Substitutions in a nanobody designed against FlhD

The target is the flagellar transcriptional regulator FlhD: MSATSEMLAEINEVNLSYLLLAQRLLREDKAMGMFRMGISEELADVLANLTLAQTVKLAASNQMLCRFRFDDHALLSSLADKGRSSAVSHAHSAILMAGQPVESLR

Starting nanobody (both chains are numbered sequentially, with no antibody numbering scheme): EVQLVESGGGLVQAGGSLRLSCVASGITSPLKNMAWYRQPPGNERDWVATIFSRRILYADSVKGRFTVSRDNAKNTLYLQMNSLEPEDTATYYCWDFVKKIWGQGTLVTVSS

Predicted complex (target, then binder):
């Protein structure tokens, strides 16, 4: 059995941890959980109401359920290449981490 | 071909204990993300317990009475069932989440 099987098992583990944390955040404070997860209210309602059996089944997906929050490759590349010398790049990163939509960075 | 084979089922009186085993046969990698399910007579399969690398989870109905464990050296999954109740009567199956295969099942009958 191969590294592929090991990777799938690791994906499942991350998915499970993600779903359990998401559910806890949303049940404790829905608005804050939505903010921290970067998800819509519709998705938050679904996640908060999953049974444990459903959570485990969903976690066993072959794909990561969480996705990278940023779509703007230019900002991410700026962090990688110029983070040592650019306060502007750090400010853009802080704005993205706070959950503001990229288009609102004008 | 990889197959999962459960064993250890049988007839036991309420309050008793059983330990189920699920052994992977054939040429296979170590067991990873595994679960126990059970199918009561005339009903659908219900989730019982899951063991991942870092997490072990139980259905509320069995929490505190059942314990899942794994022996990687023997490539074997276990389910220790204590304080058995008639409602625990079912065919018990192991499930491999990575390989997407079921075992053939082992019958547990709990009598009053």
């Amino acid at each position: 059995m191969s590294a592929t099987s090991e990777m799938l098992a690791e994906i499942n583990e991350v998915n499970l941890s993600y779903l359990l944390l998401a559910q806890r955040l949303l049940r404790e404070d829905k608005a804050m959980g939505m903010f921290r997860m970067g998800i819509s209210e519709e998705l938050a309602d679904v996640l908060a109401n999953l049974t444990l059996a459903q959570t485990v089944k969903l976690a066993a997906s072959n794909q990561m359920l969480c996705r990278f929050r940023f779509d703007d490759h230019a900002l991410l590349s700026s962090l990688a290449d110029k983070g040592r010398s650019s306060a502007v790049s750090h400010a853009h990163s802080a704005i993205l981490m706070a959950g503001q939509p990229v288009e609102s960075l004008r | 071909e990889v197959q999962l084979v459960e064993s250890g089922g049988g007839l036991v009186q309420a309050g008793g204990s059983l330990r189920l085993s699920c052994v992977a046969s054939g040429i296979t990698s170590p067991l990873k993300n595994m679960a126990w399910y059970r199918q009561p007579p005339g009903n659908e399969r219900d989730w019982v317990a899951t063991i991942f690398s870092r997490r072990i989870l139980y259905a509320d109905s069995v929490k505190g009475r059942f314990t899942v464990s794994r022996d990687n050296a023997k490539n074997t999954l276990y389910l220790q069932m204590n304080s058995l109740e008639p409602e625990d009567t079912a065919t018990y199956y192991c499930w491999d989440f990575v390989k997407k295969i079921w075992g053939q099942g082992t019958l547990v009958t709990v009598s009053s």

All structures and changes in binding described here are computed predictions, not laboratory measurements.

Step 1. The starting design, the first template, receives T28G in CDR1 and S53G in CDR2. T28 has no stable contact with the target, while S53 makes a backbone hydrogen bond with target E13. The ranking is essentially unchanged, and the template stays. G53 only grazes E13, and binder N33 and R54 lose hydrogen bonds to target N12 and E13, respectively. Binder F52 newly reaches target A59, which may compensate.

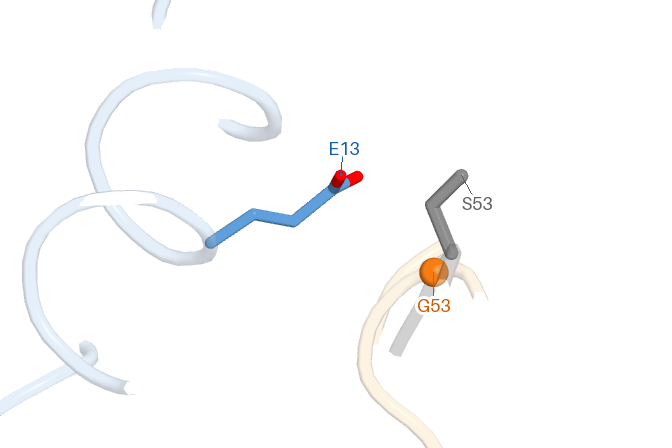
S53G beside target E13, with the old side chain gray, the new one orange and target residues blue. Throughout, dashed lines are the polar contacts of just the one model drawn; the description keeps to bonds found in a majority of the models.

Step 2. T28G is tested alone, at a position that does not engage the target. The variant ranks level with the template and is not kept. G28 also stays clear of the target, and neighboring S29 loses its contact with target M1, apparently at little cost.

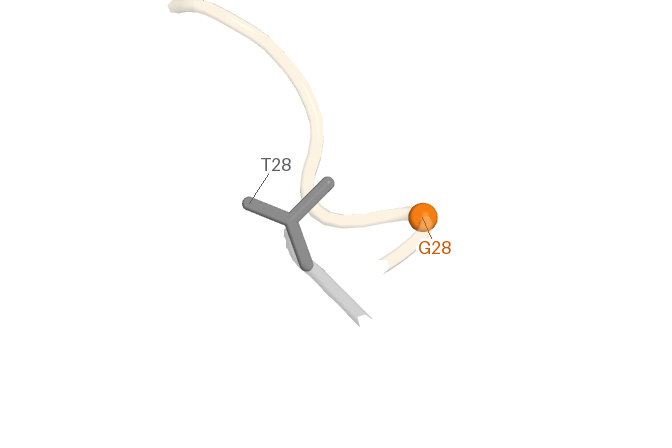
T28G, with the old binder laid onto the new pose and no target residue near enough to draw.

Step 3. K32G in CDR1 is paired with F52M in CDR2. K32 rests on target A9, and F52 on target N12, E13 and L16. The pair ranks lower and is dropped. M52 keeps those partners, but G32 leaves A9 and merely brushes target M1. Binder R54 also loses its salt bridge to E13, and R55 its hydrogen bond to target S17. Glycine may loosen CDR1, although the substitutions are not separated here.

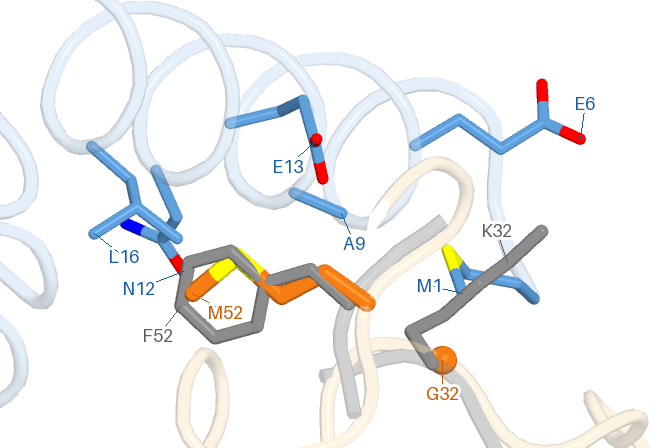
K32G and F52M with target M1, E6, A9, N12, E13 and L16.

Step 4. L57Y replaces a CDR2 leucine that lies against target L16. This design ranks far lower, and no reliable complex is predicted. A plausible inference is that the hydrophobic surface around L16 suits a compact aliphatic side chain better than a large ring with a hydroxyl group.

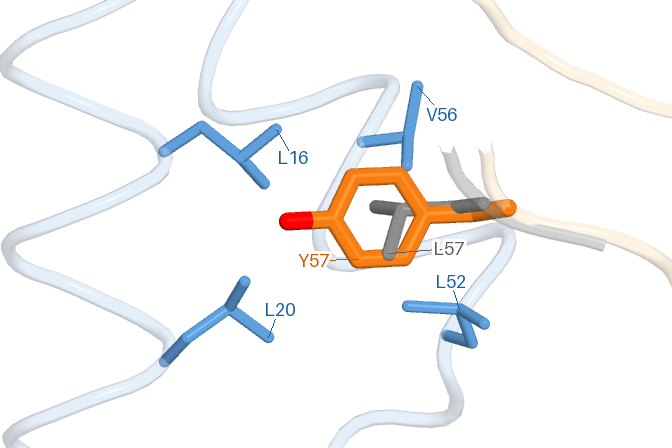
L57Y with target L16, L20, L52 and V56.

Step 5. N33D in CDR1 is combined with L57H. N33 packs against target A9 and hydrogen-bonds to its backbone and to target N12, while L57 touches target L16. The ranking falls steeply, and the binder's placement becomes uncertain. Aspartate lacks the hydrogen-bond donor of asparagine's amide, and histidine brings a polar ring to a nonpolar contact, so either could be responsible.

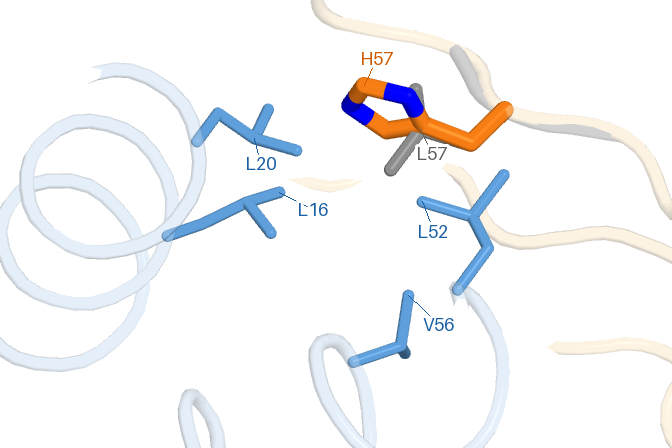
L57H with target L16, L20, L52 and V56, the variant laid onto the earlier design's pose.

Step 6. F52Y and S53Y alter adjacent CDR2 residues. F52 covers target N12, E13 and L16, and the backbone of S53 bonds to E13. The variant ranks far below the template, without a dependable binding geometry. The added bulk may crowd the loop against the target helix, but neither tyrosine is tested alone.

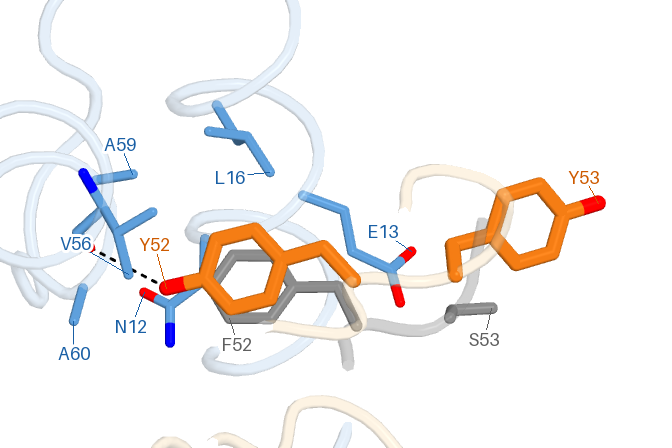
F52Y and S53Y with target N12, E13, L16, V56, A59 and A60.

Step 7. R55I replaces a CDR2 arginine that lies along target L16 and L20 and hydrogen-bonds to target S17. The ranking barely moves, and the template is retained. I55 packs against L16 and S17, while binder L57 takes over L20. Binder S53 and R54 lose their backbone bonds to target E13, although S53 now packs against it. New packing seems roughly to offset the lost polar contacts.

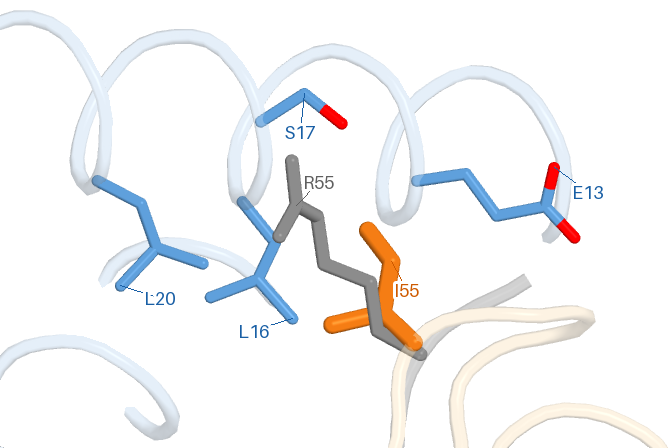
R55I with target E13, L16, S17 and L20.

Step 8. R55I is combined with V98L in CDR3. In the template, R55 contacts target L16, S17 and L20, and V98 contacts target S5 and A9. The combination ranks higher and becomes the template. I55 touches target E13, L16 and S17, and binder L57 again reaches L20. L98 keeps A9 and trades S5 for target L8. Since R55I alone is neutral, the gain probably comes from this more hydrophobic pairing at position 98, by itself or together with I55.

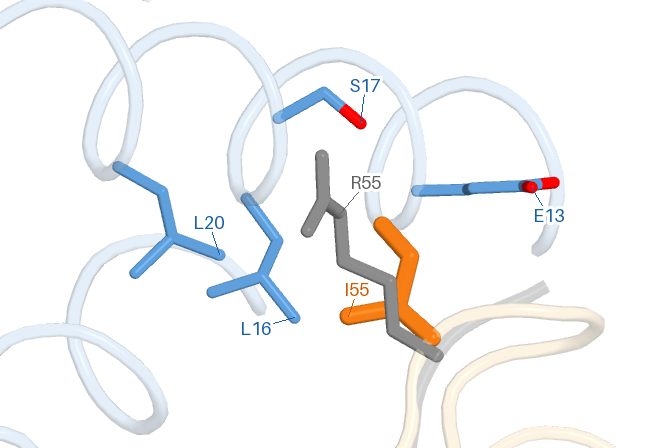
R55I with target E13, L16, S17 and L20.

Step 9. F97L and L98D are made together in CDR3, where F97 sits on target V56 and A60, and L98 on target L8 and A9. The result ranks much lower, and the prediction finds no trustworthy arrangement. Burying a carboxylate beside L8 would be costly, and the smaller residue at 97 may also cover V56 less well.

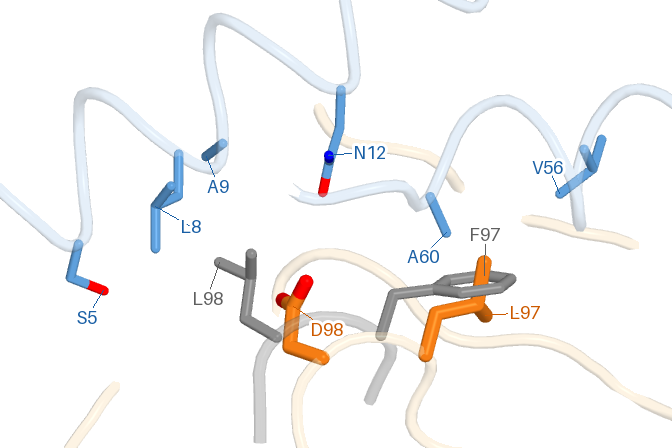
F97L and L98D with target S5, L8, A9, N12, V56 and A60.

Step 10. K32R exchanges one long, basic side chain for another at the contact with target A9. It ranks about the same and is not carried forward. R32 still rests on A9, suggesting that the guanidinium group adds little. Binder R54 loses its salt bridge to target E13 without an evident penalty.

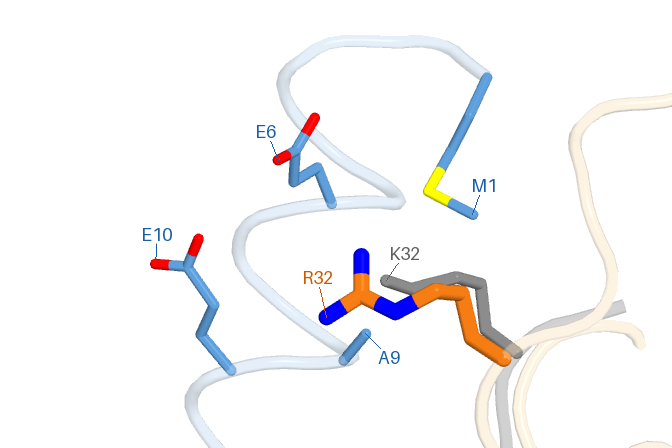
K32R with target M1, E6, A9 and E10.

Step 11. N33V replaces the asparagine that bonds to target N12 and the backbone of target A9. This single substitution ranks far lower and leaves the complex poorly defined. Valine's side chain can make neither hydrogen bond, which likely explains the drop.

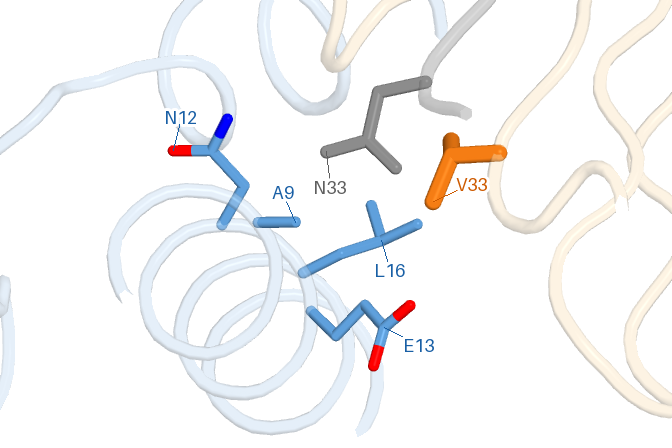
N33V with target A9, N12, E13 and L16.

Step 12. S53G is tested alone, in a template where S53 packs against target E13 and hydrogen-bonds to it. The design ranks higher and is adopted as the template. G53 has only slight contact with E13, but binder F52 now packs against that residue, and R54 makes a backbone bond to it while losing the salt bridge. Glycine may let CDR2 settle more favorably. The lack of a gain in step 1 suggests that this depends on the surrounding sequence.

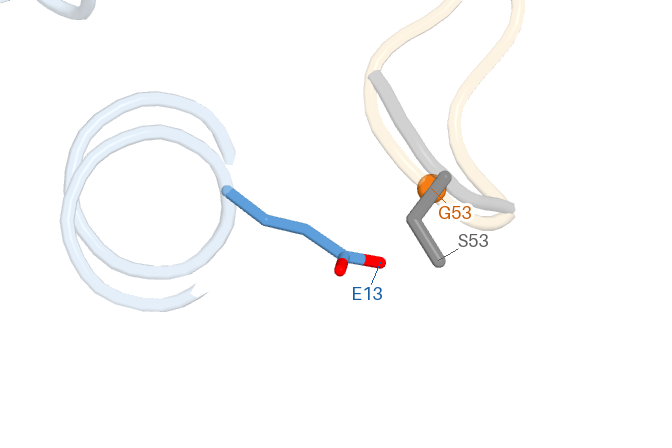
S53G with target E13.

Step 13. F97D and L98S replace the CDR3 residues that cover target V56 and A60, and target L8 and A9, respectively. The variant ranks far lower, with no credible docking. As in step 9, adding polarity to this pair probably spoils its fit to a nonpolar surface, though the individual effects are unknown.

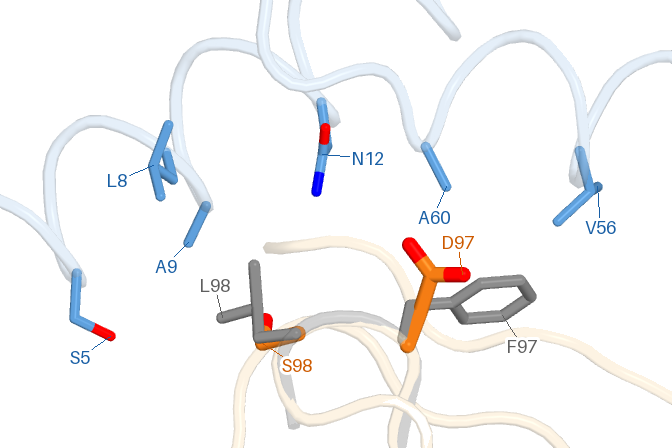
F97D and L98S with target S5, L8, A9, N12, V56 and A60, the variant laid onto the earlier design's pose.

Step 14. K32Y accompanies F52M. K32 currently touches target M1 and A9, and F52 spans target N12, E13, L16, V56 and A59. This pair ranks higher, and both substitutions enter the template. Y32 lies along target S5, E6 and A9, while M52 contacts N12, L16 and target A60. The ring may cover the helix better, and flexible methionine may fit well between the target helices. Neither is isolated, and step 3 shows that F52M does not help in every context.

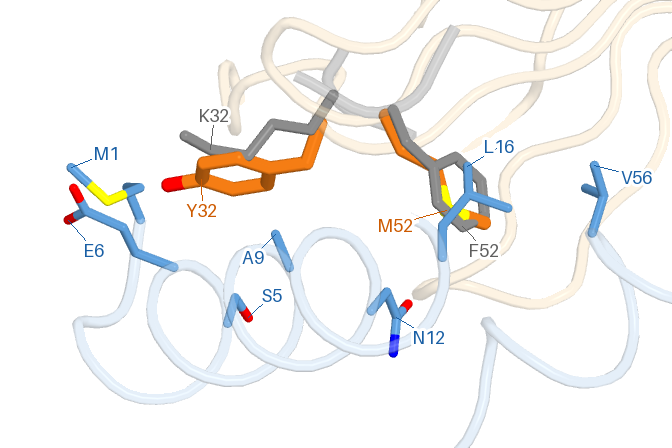
K32Y and F52M with target M1, S5, E6, A9, N12, L16 and V56.

Step 15. Y32L replaces the ring lying on target S5, E6 and A9. There is no appreciable change in rank, so Y32 stays. L32 retains only A9, which suggests that covering this residue matters more than reaching S5 and E6.

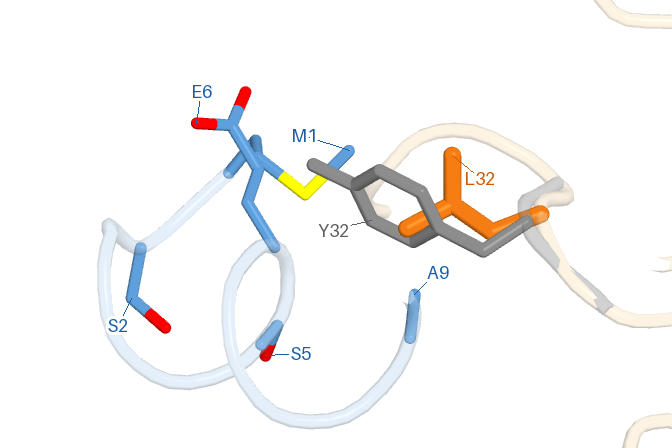
Y32L with target M1, S2, S5, E6 and A9.

Step 16. N33I is paired with R54K. N33 bonds to target N12 and the backbone of target A9, and R54 uses its own backbone to bond to target E13. The design ranks much lower, and its position on the target is unreliable. By analogy with N33V, loss of the amide is the likelier cause, although R54K is not tested separately.

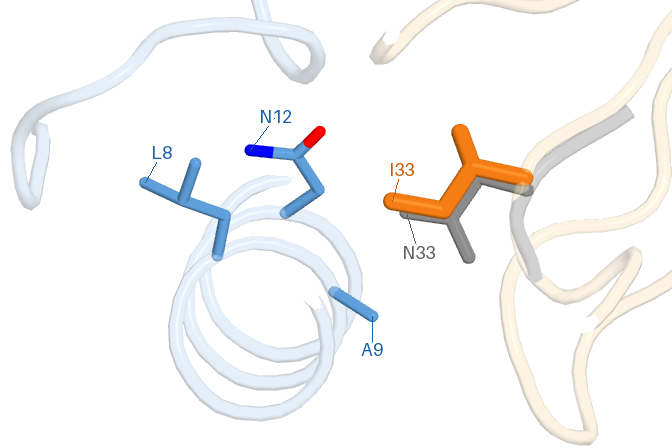
N33I with target L8, A9 and N12.

Step 17. R54L and L98Y alter, respectively, the residue with a backbone bond to target E13 and the leucine on target L8 and A9. Together they rank lower and are discarded. L54 preserves the bond, while Y98 touches L8 and target S5 but leaves A9. Tyrosine may be too large here, though losing the positive charge near E13 could also contribute.

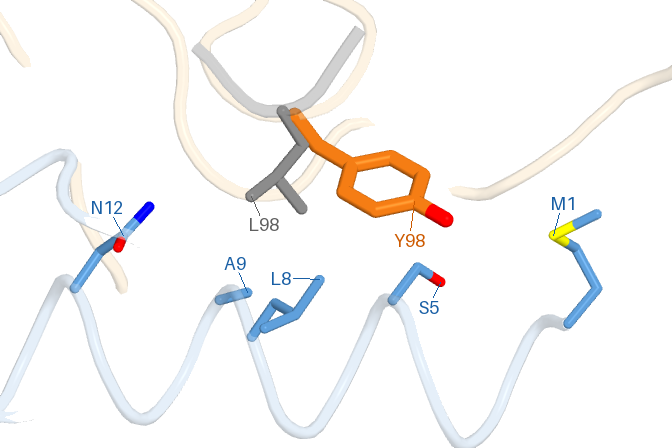
L98Y with target M1, S5, L8, A9 and N12.

Step 18. N33Q lengthens by one methylene the amide side chain that engages target A9 and N12. The variant ranks far lower. Q33 keeps the packing and the bond to the A9 backbone but loses the bond to N12, and binder Y32 comes away from target S5 and E6. The site appears to need asparagine's length as well as its chemistry.

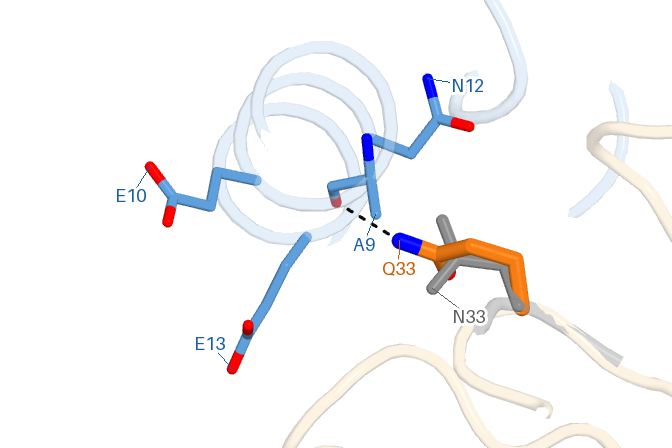
N33Q with target A9, E10, N12 and E13.

Step 19. T50I and R54H are introduced in CDR2, where T50 touches target V56 and R54 makes its backbone bond to target E13. The pair ranks lower, leaving the template unchanged. I50 still touches V56, and H54 adds a side-chain bond to E13. However, binder framework residue W47 loses target A53 and V56, and binder L57 shifts from target L20 to target L52. The larger isoleucine may displace its neighbors, but the effects are not separated.

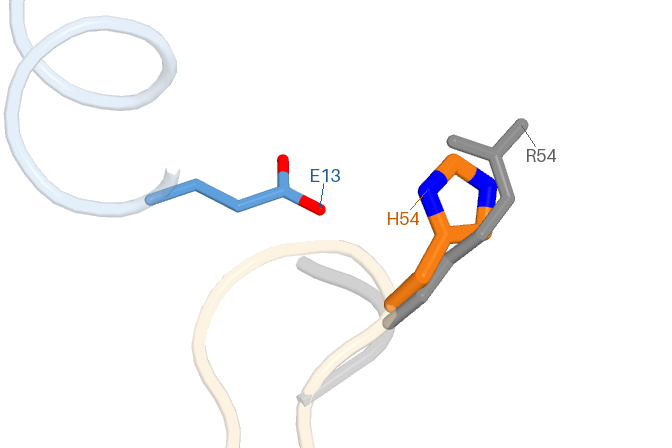
R54H with target E13.

The best design is the template from step 14, carrying K32Y, F52M, S53G, R55I and V98L. It ranks far higher than the starting nanobody, and its interface is predicted with confidence.

Final sequence: EVQLVESGGGLVQAGGSLRLSCVASGITSPLYNMAWYRQPPGNERDWVATIMGRIILYADSVKGRFTVSRDNAKNTLYLQMNSLEPEDTATYYCWDFLKKIWGQGTLVTVSS

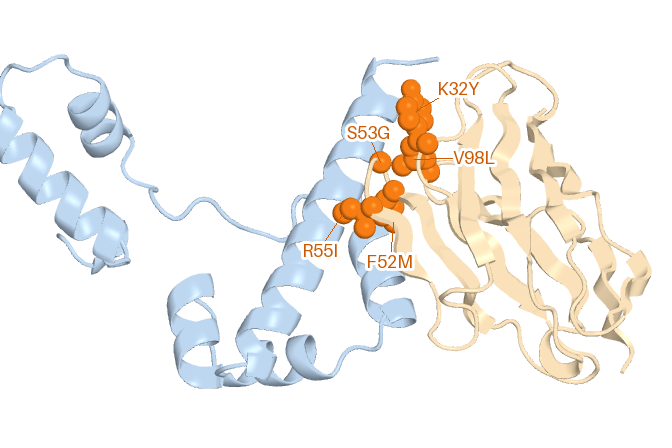
The final complex, with the target pale blue, the binder pale orange and the side chains that differ from the start as orange spheres.

Against this largely helical face of FlhD, the predictions favor a precise polar anchor surrounded by hydrophobic packing. The anchor is binder N33, bonded to target N12 and the backbone of target A9; every variant that replaces it ranks far lower. In CDR3, the favored residues are phenylalanine at 97 over target V56 and A60, and leucine at 98 over target L8 and A9. Binder M52, I55 and L57 surround target L16, with L57 extending to L20. Binder W47 covers target L52, A53 and V56, with the small T50 beside it. Position 32 accepts tyrosine or leucine over target A9. Near target E13, glycine at 53 and a backbone bond from 54 are favored in the final context, and a salt bridge appears dispensable.

The predictions argue against changing N33 or placing a ring at 57. On evidence from paired substitutions only, they also disfavor polar residues at 97 and 98, glycine at 32, and extra bulk at 50, 52, 53 and 98.